Biochemist: The target is a methyltransferase from Gammaproteobacteria: MTSERNQQTVYQIVKKIPPGCVATYGQVADLSNAPGRARWIGYLLRQSPPEEKLPWHRVVNAKGRISFPEGSEKHAMQRRLLEEEGVVFTRGVIDLKQFQWTFSLPDWLFAPPPE

The starting binder is a nanobody: QVQLQESGGGLVQAGGSLRLSCAASGSDTFLFVMGWYRQAPGKEREFVAGIIAFIFTNYADSVKGRFTISRDNDTVYLQMNSLKPEDTAVYYCAASDRIGRPLREGEVYWGQGTQVTVSS

Computed backbone of the complex, before any changes:
């Protein structure tokens, strides 16, 4: 039950990554209340059922690289999906300063909602 | 539909502590943002603390260092230490499964509130 809940939380966090942005496995782990478990995030994304329709392609390693082996079909597919969303690779590396998912708190967390 | 139920309010002496809880039920989606607002008599409702997912937190300046927000699954907590009479208010839990833009009416779920009274 706790493990299944944590898995669903990972899926829902990954679904929130906007197109044209990337997140690192460590970032997803932190957001999912699983700090230090970046490898586990990678496992969950590779094992996710297709019906979940996860944007797994938006998750990359801490160096801004695709984790699949270069030359593999999955590497090429992930690169194509990211490029279609406007993400730019320079010698196989995504500039995380430009493309990493960042967010400020929603406005209502800083001010009362309108009445 | 999503329902938020606060608990843990009450009467406490100044300098004391309380721990508020807010349990969410009925949600089909992850409540990405949860937080606490408060409203004292004669004042507008004001932000107290918020948490995105499980770790990205923010606090009103008036409570920084005294209050801590945390979360376990769909239950959010507010640990309130070093309470002052000025903290007396009805405390409301708020939650949303939306992020990235100002929230619209109907995108925020609110609890019914729990009274916190801090006596001198």
């Amino acid at each position: 039950m706790t493990s299944e809940r944590n898995q669903q939380t990972v899926y829902q966090i990954v679904k929130k990554i906007p197109p044209g942005c990337v997140a690192t496995y460590g970032q997803v782990a932190d957001l999912s209340n699983a700090p230090g478990r970046a490898r586990w995030i990678g496992y969950l994304l590779r094992q996710s059922p297709p019906e979940e329709k996860l944007p797994w392609h938006r998750v990359v390693n801490a160096k801004g690289r695709i984790s699949f082996p270069e030359g593999s079909e999955k590497h090429a597919m992930q690169r194509r999906l990211l490029e279609e969303e406007g993400v730019v690779f320079t010698r196989g590396v995504i500039d995380l300063k430009q493309f990493q998912w960042t967010f400020s708190l929603p406005d209502w967390l800083f001010a009362p909602p309108p009445e | 539909q999503v329902q938020l139920q606060e608990s843990g309010g009450g009467l406490v002496q100044a300098g004391g502590s309380l721990r508020l809880s807010c349990a969410a039920s009925g949600s089909d989606t992850f409540l990405f943002v949860m937080g606490w607002y408060r409203q004292a008599p004669g004042k507008e409702r004001e932000f107290v603390a918020g948490i995105i997912a499980f770790i990205f937190t923010n606090y009103a300046d008036s409570v920084k260092g005294r209050f801590t927000i945390s979360r376990d699954n769909d239950t959010v907590y507010l640990q309130m230490n070093s309470l002052k009479p000025e903290d007396t208010a009805v405390y409301y839990c708020a939650a949303s499964d939306r992020i990235g833009r100002p929230l619209r009416e109907g995108e925020v779920y609110w609890g019914q509130g729990t009274q916190v009274t801090v006596s001198s």

Where do they meet?

Structural biologist: Every structure and outcome here is a computed prediction, untested by experiment. Numbering runs sequentially along each chain, without an antibody scheme. The target offers a helical patch, including Thr9, Gln12, Ile13, Lys16 and Leu31, beside a largely hydrophobic loop running from Trp101 to Pro113. The nanobody engages this site with all three CDR loops and some framework residues.

Biochemist: The starting design is our incumbent. Does I52Y favour binding or disfavour it?

Structural biologist: It is predicted to disfavour it. Ile52 in CDR2 rests against the target's Phe103, Leu105 and Pro106. A larger, polar-tipped ring may fit poorly there, though the variant has no reliable pose to confirm that.

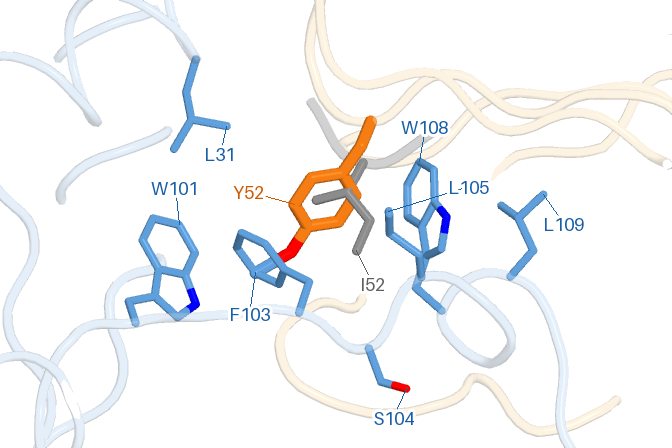
I52Y near target Phe103, Leu105 and Trp108, with the old side chain gray, the new one orange and target residues blue. Here and below, any dashes link polar atoms that lie close in one sampled model; the text goes by what most predictions agree on, which may be fewer bonds.

Biochemist: How would F32V, V33G and I52R change the interaction?

Structural biologist: They would be expected to weaken it. In CDR1, Phe32 contacts target Ile13, Lys16 and Trp101, while the binder's Val33 meets target Pro106, Trp108 and Leu109. Shrinking both and putting a charge at position 52 plausibly sacrifices hydrophobic packing, but this variant cannot be placed with confidence.

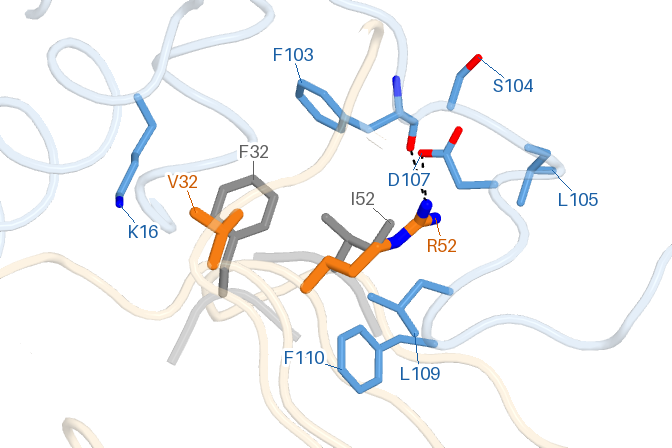
I52R and F32V with target Lys16, Phe103 and Leu105.

Biochemist: True or false: with N58D, the binder no longer binds as well as the incumbent.

Structural biologist: False; predicted binding is about the same. Asn58 in CDR2 touches target Leu105 and Phe110. Aspartate, similar in size but charged, keeps only the Leu105 contact, apparently at little cost. The incumbent stays.

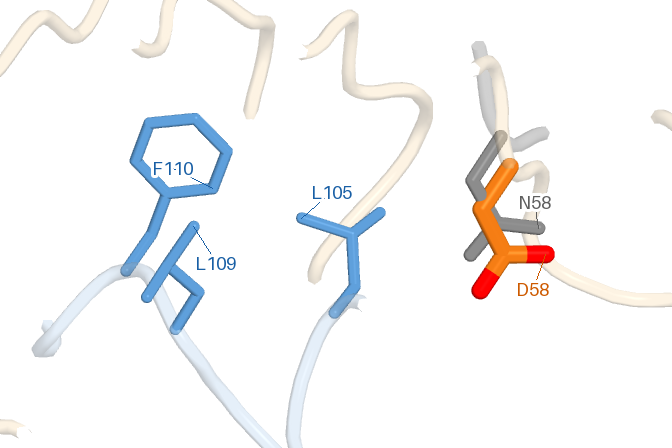
N58D with target Leu105, Leu109 and Phe110.

Biochemist: Tell me plainly whether F30V, G50L and R98G help or harm binding.

Structural biologist: They help, in the prediction, and all three carry forward. In CDR2, Gly50 only grazes target Leu109, whereas leucine reaches target Trp108 and Phe110. In CDR1, Val30 keeps phenylalanine's contacts with target Thr9 and Gln12, loses Ile13, and hydrogen-bonds to Gln12 through its backbone. In CDR3, Arg98 has no stable partner, and glycine merely brushes target Lys16.

The binder shifts, and its framework Tyr37 gives up packing against target Trp108 while gaining a hydrogen bond to the target's Phe110 backbone. Filling space beside two aromatic rings is an attractive explanation, but no substitution earns the credit alone.

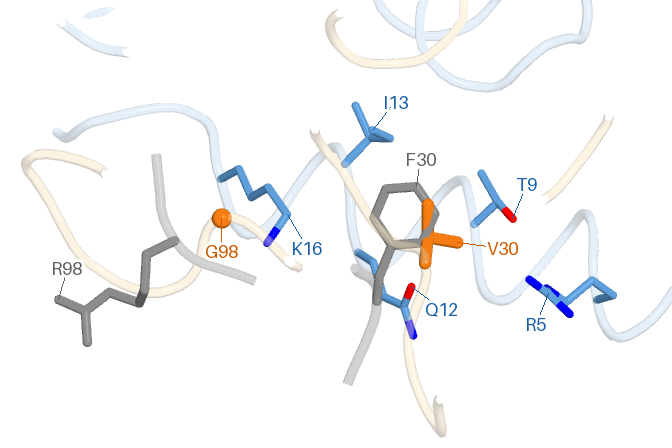
F30V and R98G with target Thr9, Gln12, Ile13 and Lys16.

Biochemist: Do D28F, F54Y and L103K favour binding or disfavour it?

Structural biologist: They disfavour it, as modelled. Binder position 28 loses its faint touch on target Gln12, while tyrosine at 54 adds target Thr9 and Ser32 to the existing Asn33 contact. CDR3's Leu103 lies against target Trp108 and Phe110, but lysine finds no lasting partner. The pose moves and binder Val30 loses its hydrogen bond, so the losses may outweigh the tyrosine's extra reach.

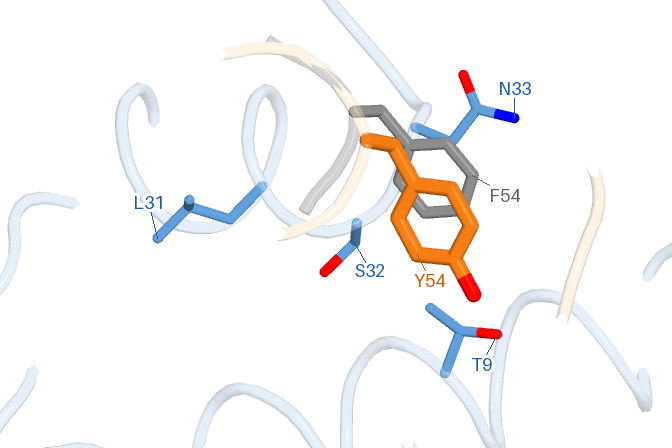
F54Y with target Thr9, Ser32 and Asn33.

Biochemist: How would F56D, N58Y and R104K change the interaction?

Structural biologist: They would weaken it greatly, by prediction. CDR2's Phe56 covers target Leu31 and Phe103, and its Asn58 meets target Leu105; binder Arg104 has no regular contact. No dependable pose emerges. I suspect the cost of putting a carboxylate against nonpolar side chains, though the other substitutions could contribute.

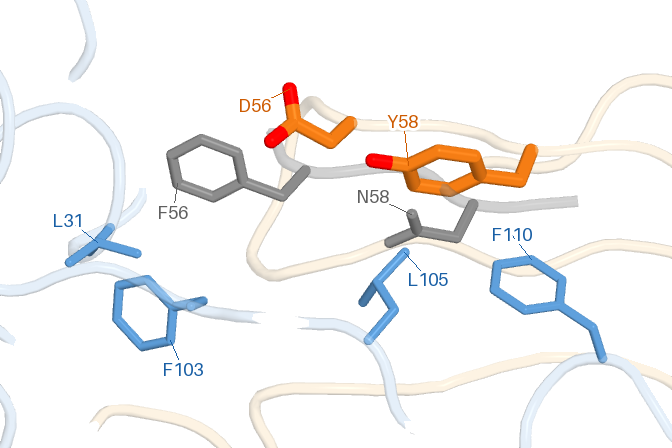
N58Y and F56D with target Leu31, Phe103 and Leu105.

Biochemist: True or false: with S96M, D97Q and G98Q, binding falls below the incumbent's.

Structural biologist: True, it is predicted to bind less well. In CDR3, Ser96 touches target Phe110, the Asp97 backbone hydrogen-bonds to target Lys16, and Gly98 skims that same lysine. Three longer side chains might crowd or reshape the loop, but their placement is uncertain.

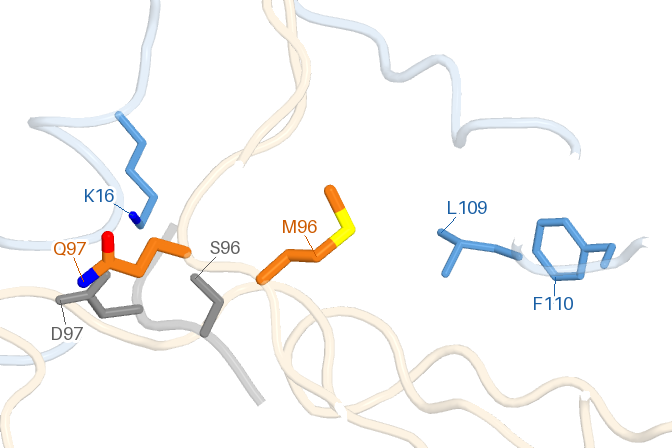
S96M and D97Q with target Lys16, Leu109 and Phe110.

Biochemist: Plainly, do T29I, F32N and F54W help or harm?

Structural biologist: They harm predicted binding severely. The binder's Thr29 scarcely meets target Gln12, and its Phe54 touches target Asn33. Its Phe32, however, bridges the target's helix at Ile13 and Lys16 and loop at Trp101, Phe103 and Trp108. A small, polar asparagine probably cannot replace that ring, although there is no trustworthy pose to inspect.

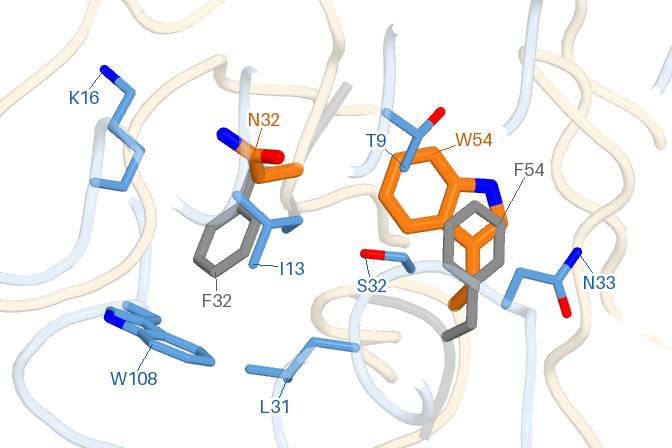
F32N and F54W with target Ile13, Lys16, Asn33 and Trp108.

Biochemist: Do L50I, F54V and S96N favour binding or disfavour it?

Structural biologist: They strongly disfavour it in the prediction. The incumbent uses these positions to contact target Trp108, Phe110 and Asn33. Isoleucine and valine branch close to the backbone, so they may pack differently despite remaining hydrophobic, and asparagine needs more room than serine. With the new pose unresolved, the cause stays open.

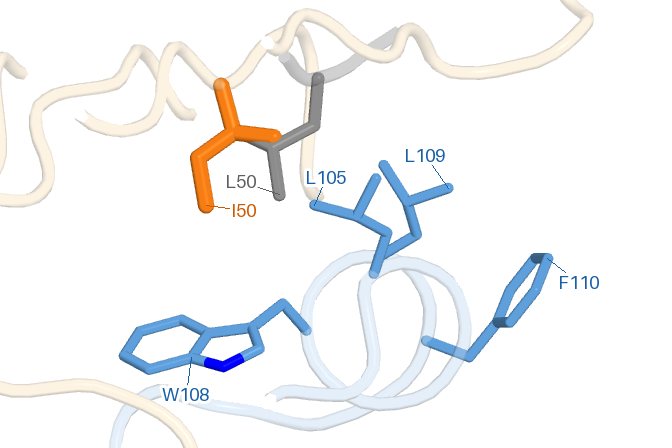
L50I with target Leu105, Trp108 and Phe110.

Biochemist: How would L103M alone change the interaction?

Structural biologist: It would weaken the modelled interaction. Where the binder's leucine nestles against target Trp108 and Phe110, methionine only grazes Trp108. Binder Val30 also loses target Thr9. In this setting, the more flexible chain seems to settle less well against the rings.

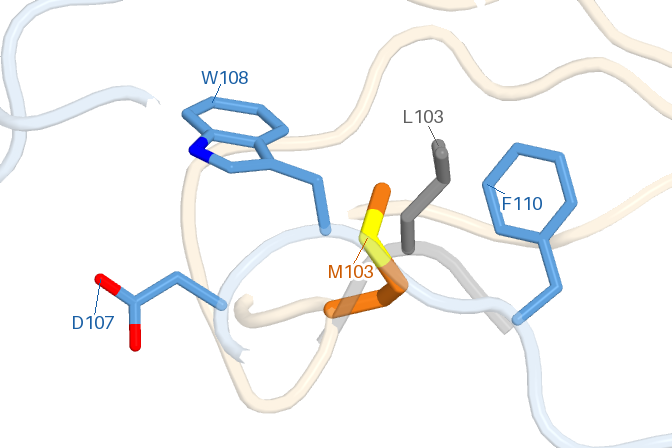
L103M with target Asp107, Trp108 and Phe110.

Biochemist: True or false: with I55A, I99V and L103S, the binder no longer matches the incumbent.

Structural biologist: False; it is predicted to bind better, and becomes the incumbent. In CDR2, Ala55 retains isoleucine's contact with target Asp30. In CDR3, position 99 trades a faint touch on target Lys16 for one on Trp101, and Ser103 gives up leucine's aromatic partners.

The binder repositions, bringing its Ala94 and Val108 against target Trp108 while losing the hydrogen bond from its Tyr37 to target Phe110. These contacts don't clearly explain the gain, but leucine at 103 is evidently dispensable in this combination.

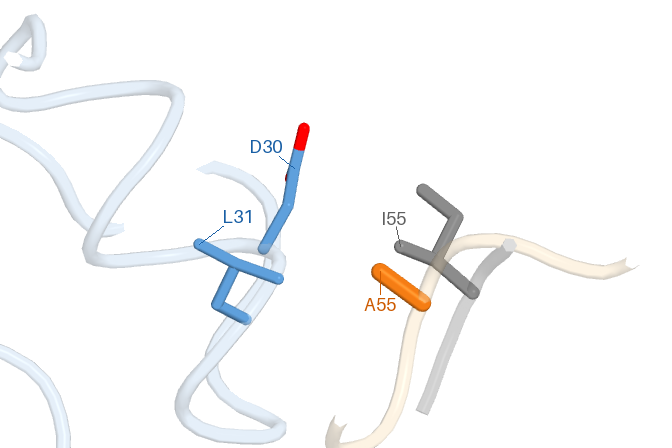
I55A with target Asp30 and Leu31.

Biochemist: Tell me plainly whether F54M, N58K and V108F help or harm.

Structural biologist: They do great harm to computed binding. Binder Phe54 now contacts target Thr9, Leu31 and Asn33; methionine retains only the Thr9 packing and adds a backbone hydrogen bond to Leu31. The binder's Lys58 and Phe108 keep their predecessors' target partners, Leu105 and Trp108. Its Leu50, Ala55 and Phe56 each lose contacts, suggesting a disturbance across CDR2.

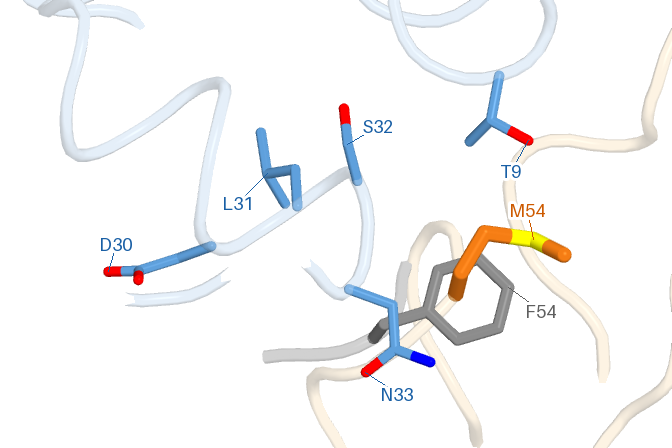
F54M with target Thr9, Leu31 and Asn33.

Biochemist: Does P102I favour binding or disfavour it?

Structural biologist: It strongly favours predicted binding, and is carried forward. The incumbent's Pro102, in CDR3, has no persistent contact, whereas isoleucine lies against target Trp108 and Phe110. The pose adjusts: binder Phe32 regains target Trp108 and binder Val33 regains target Phe110, while the binder's Ala94 and Val108 leave that tryptophan. This substitution is isolated, so the credit is its own. Probably the branched hydrocarbon covers the two rings well, and removing proline's backbone constraint may help too.

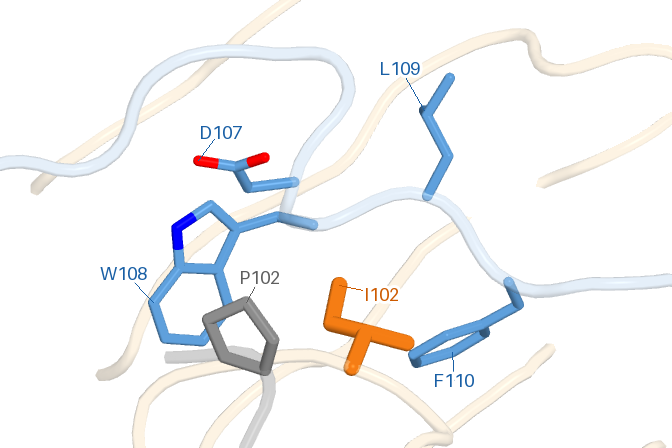
P102I with target Trp108 and Phe110, the old binder laid onto the new pose.

Biochemist: How would V30A change the interaction?

Structural biologist: It would be expected to weaken it sharply. Binder Val30 sits against target Thr9 and makes a backbone hydrogen bond to target Gln12. Alanine keeps just a glancing contact with Gln12, and binder Phe54 loses target Ser32. Valine's bulk may hold the backbone where that bond can form.

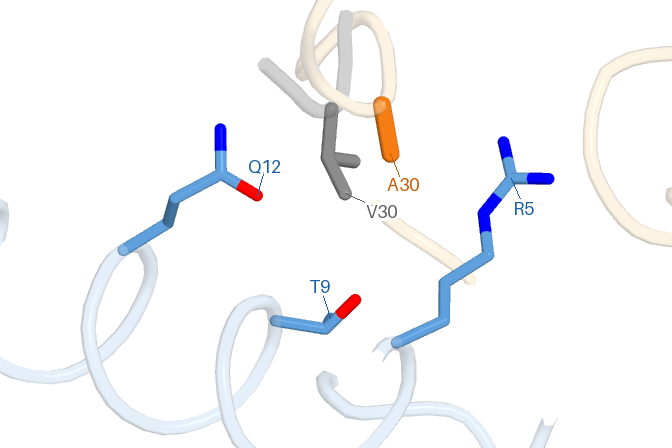
V30A with target Arg5, Thr9 and Gln12.

Biochemist: True or false: with F32L, I52L and I102V, binding falls short of the incumbent's.

Structural biologist: True, predicted binding is far weaker. Binder Leu32 keeps target Trp101 and Phe103 but loses Ile13, Lys16 and Trp108. Binder Leu52 keeps target Phe103 but also loses Trp108, and binder Val102 makes no sustained contact. The pose slides, moving CDR1 contacts from target Gln12 to Lys16. Each substitution looks conservative, yet all three positions let go of the same tryptophan, which may explain the drop.

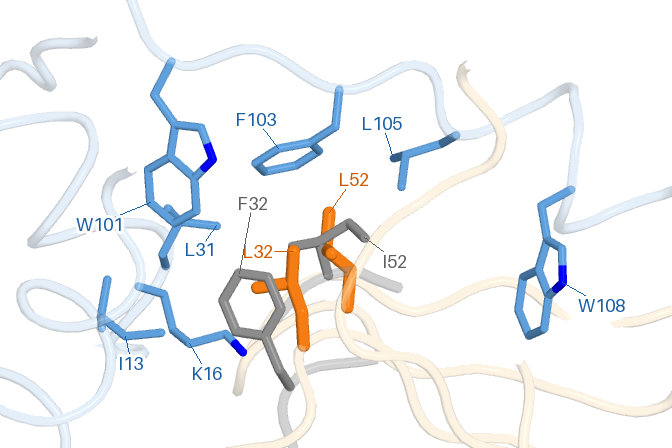
F32L and I52L with target Ile13, Lys16, Phe103 and Trp108.

Biochemist: Plainly, do F54M, S96F and V99P help or harm?

Structural biologist: They harm modelled binding badly. Binder Met54 keeps the backbone bond to target Leu31 but exchanges packing there for Thr9. Binder position 96 moves from target Phe110 to Trp108 and Leu109, and proline at 99 loses valine's contact with target Lys16. As the pose changes, the binder's Phe32 and Val33 leave target Trp108, perhaps displaced by the new ring.

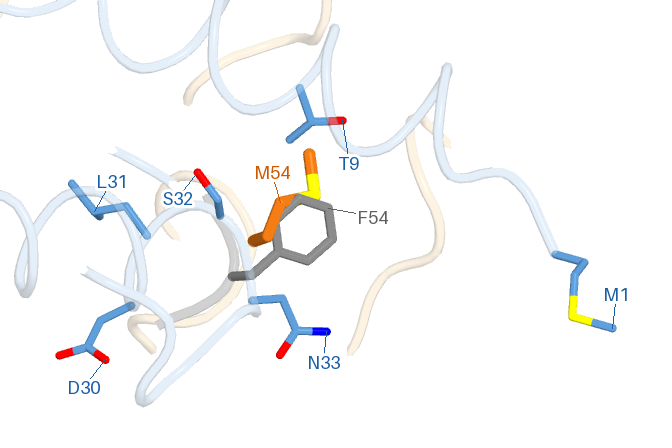
F54M with target Thr9, Leu31, Ser32 and Asn33.

Biochemist: Which design comes out best overall?

Structural biologist: The one carrying F30V, G50L, I55A, R98G, I99V, P102I and L103S. It is predicted to bind far better than the start, with a confidently modelled interface.

Its sequence is: QVQLQESGGGLVQAGGSLRLSCAASGSDTVLFVMGWYRQAPGKEREFVALIIAFAFTNYADSVKGRFTISRDNDTVYLQMNSLKPEDTAVYYCAASDGVGRISREGEVYWGQGTQVTVSS

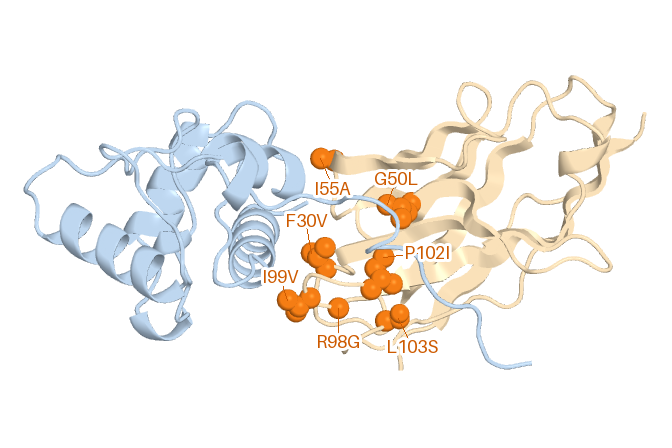
The final complex, with the target pale blue, the binder pale orange and side chains that differ from the start as orange spheres.

Biochemist: What does this target want from a binder?

Structural biologist: The predictions favour well-fitted hydrophobic cover for the target's Trp108 and Phe110, together with a hold on its helical patch. On the binder, single substitutions give the clearest evidence: isoleucine over proline at 102, valine over alanine at 30, and isoleucine over tyrosine at 52.

Grouped substitutions suggest, less certainly, keeping the binder's Phe32 to bridge helix and loop, its Leu50 beside target Trp108, its Phe54 against target Leu31 and its Phe56 against target Phe103. A small side chain seems to suit position 96. Hydrogen bonds involving backbone atoms support the packing at binder positions 30, 37, 54 and 97, while 55 and 103 can be small in a suitable combination and 58 tolerates aspartate.

The predictions discourage combinations that put charge at 52 or 56, remove the ring at 32 or add bulk at 96 to 98. Even swaps between similar hydrophobic residues deserve caution, because this site appears sensitive to their shape and reach.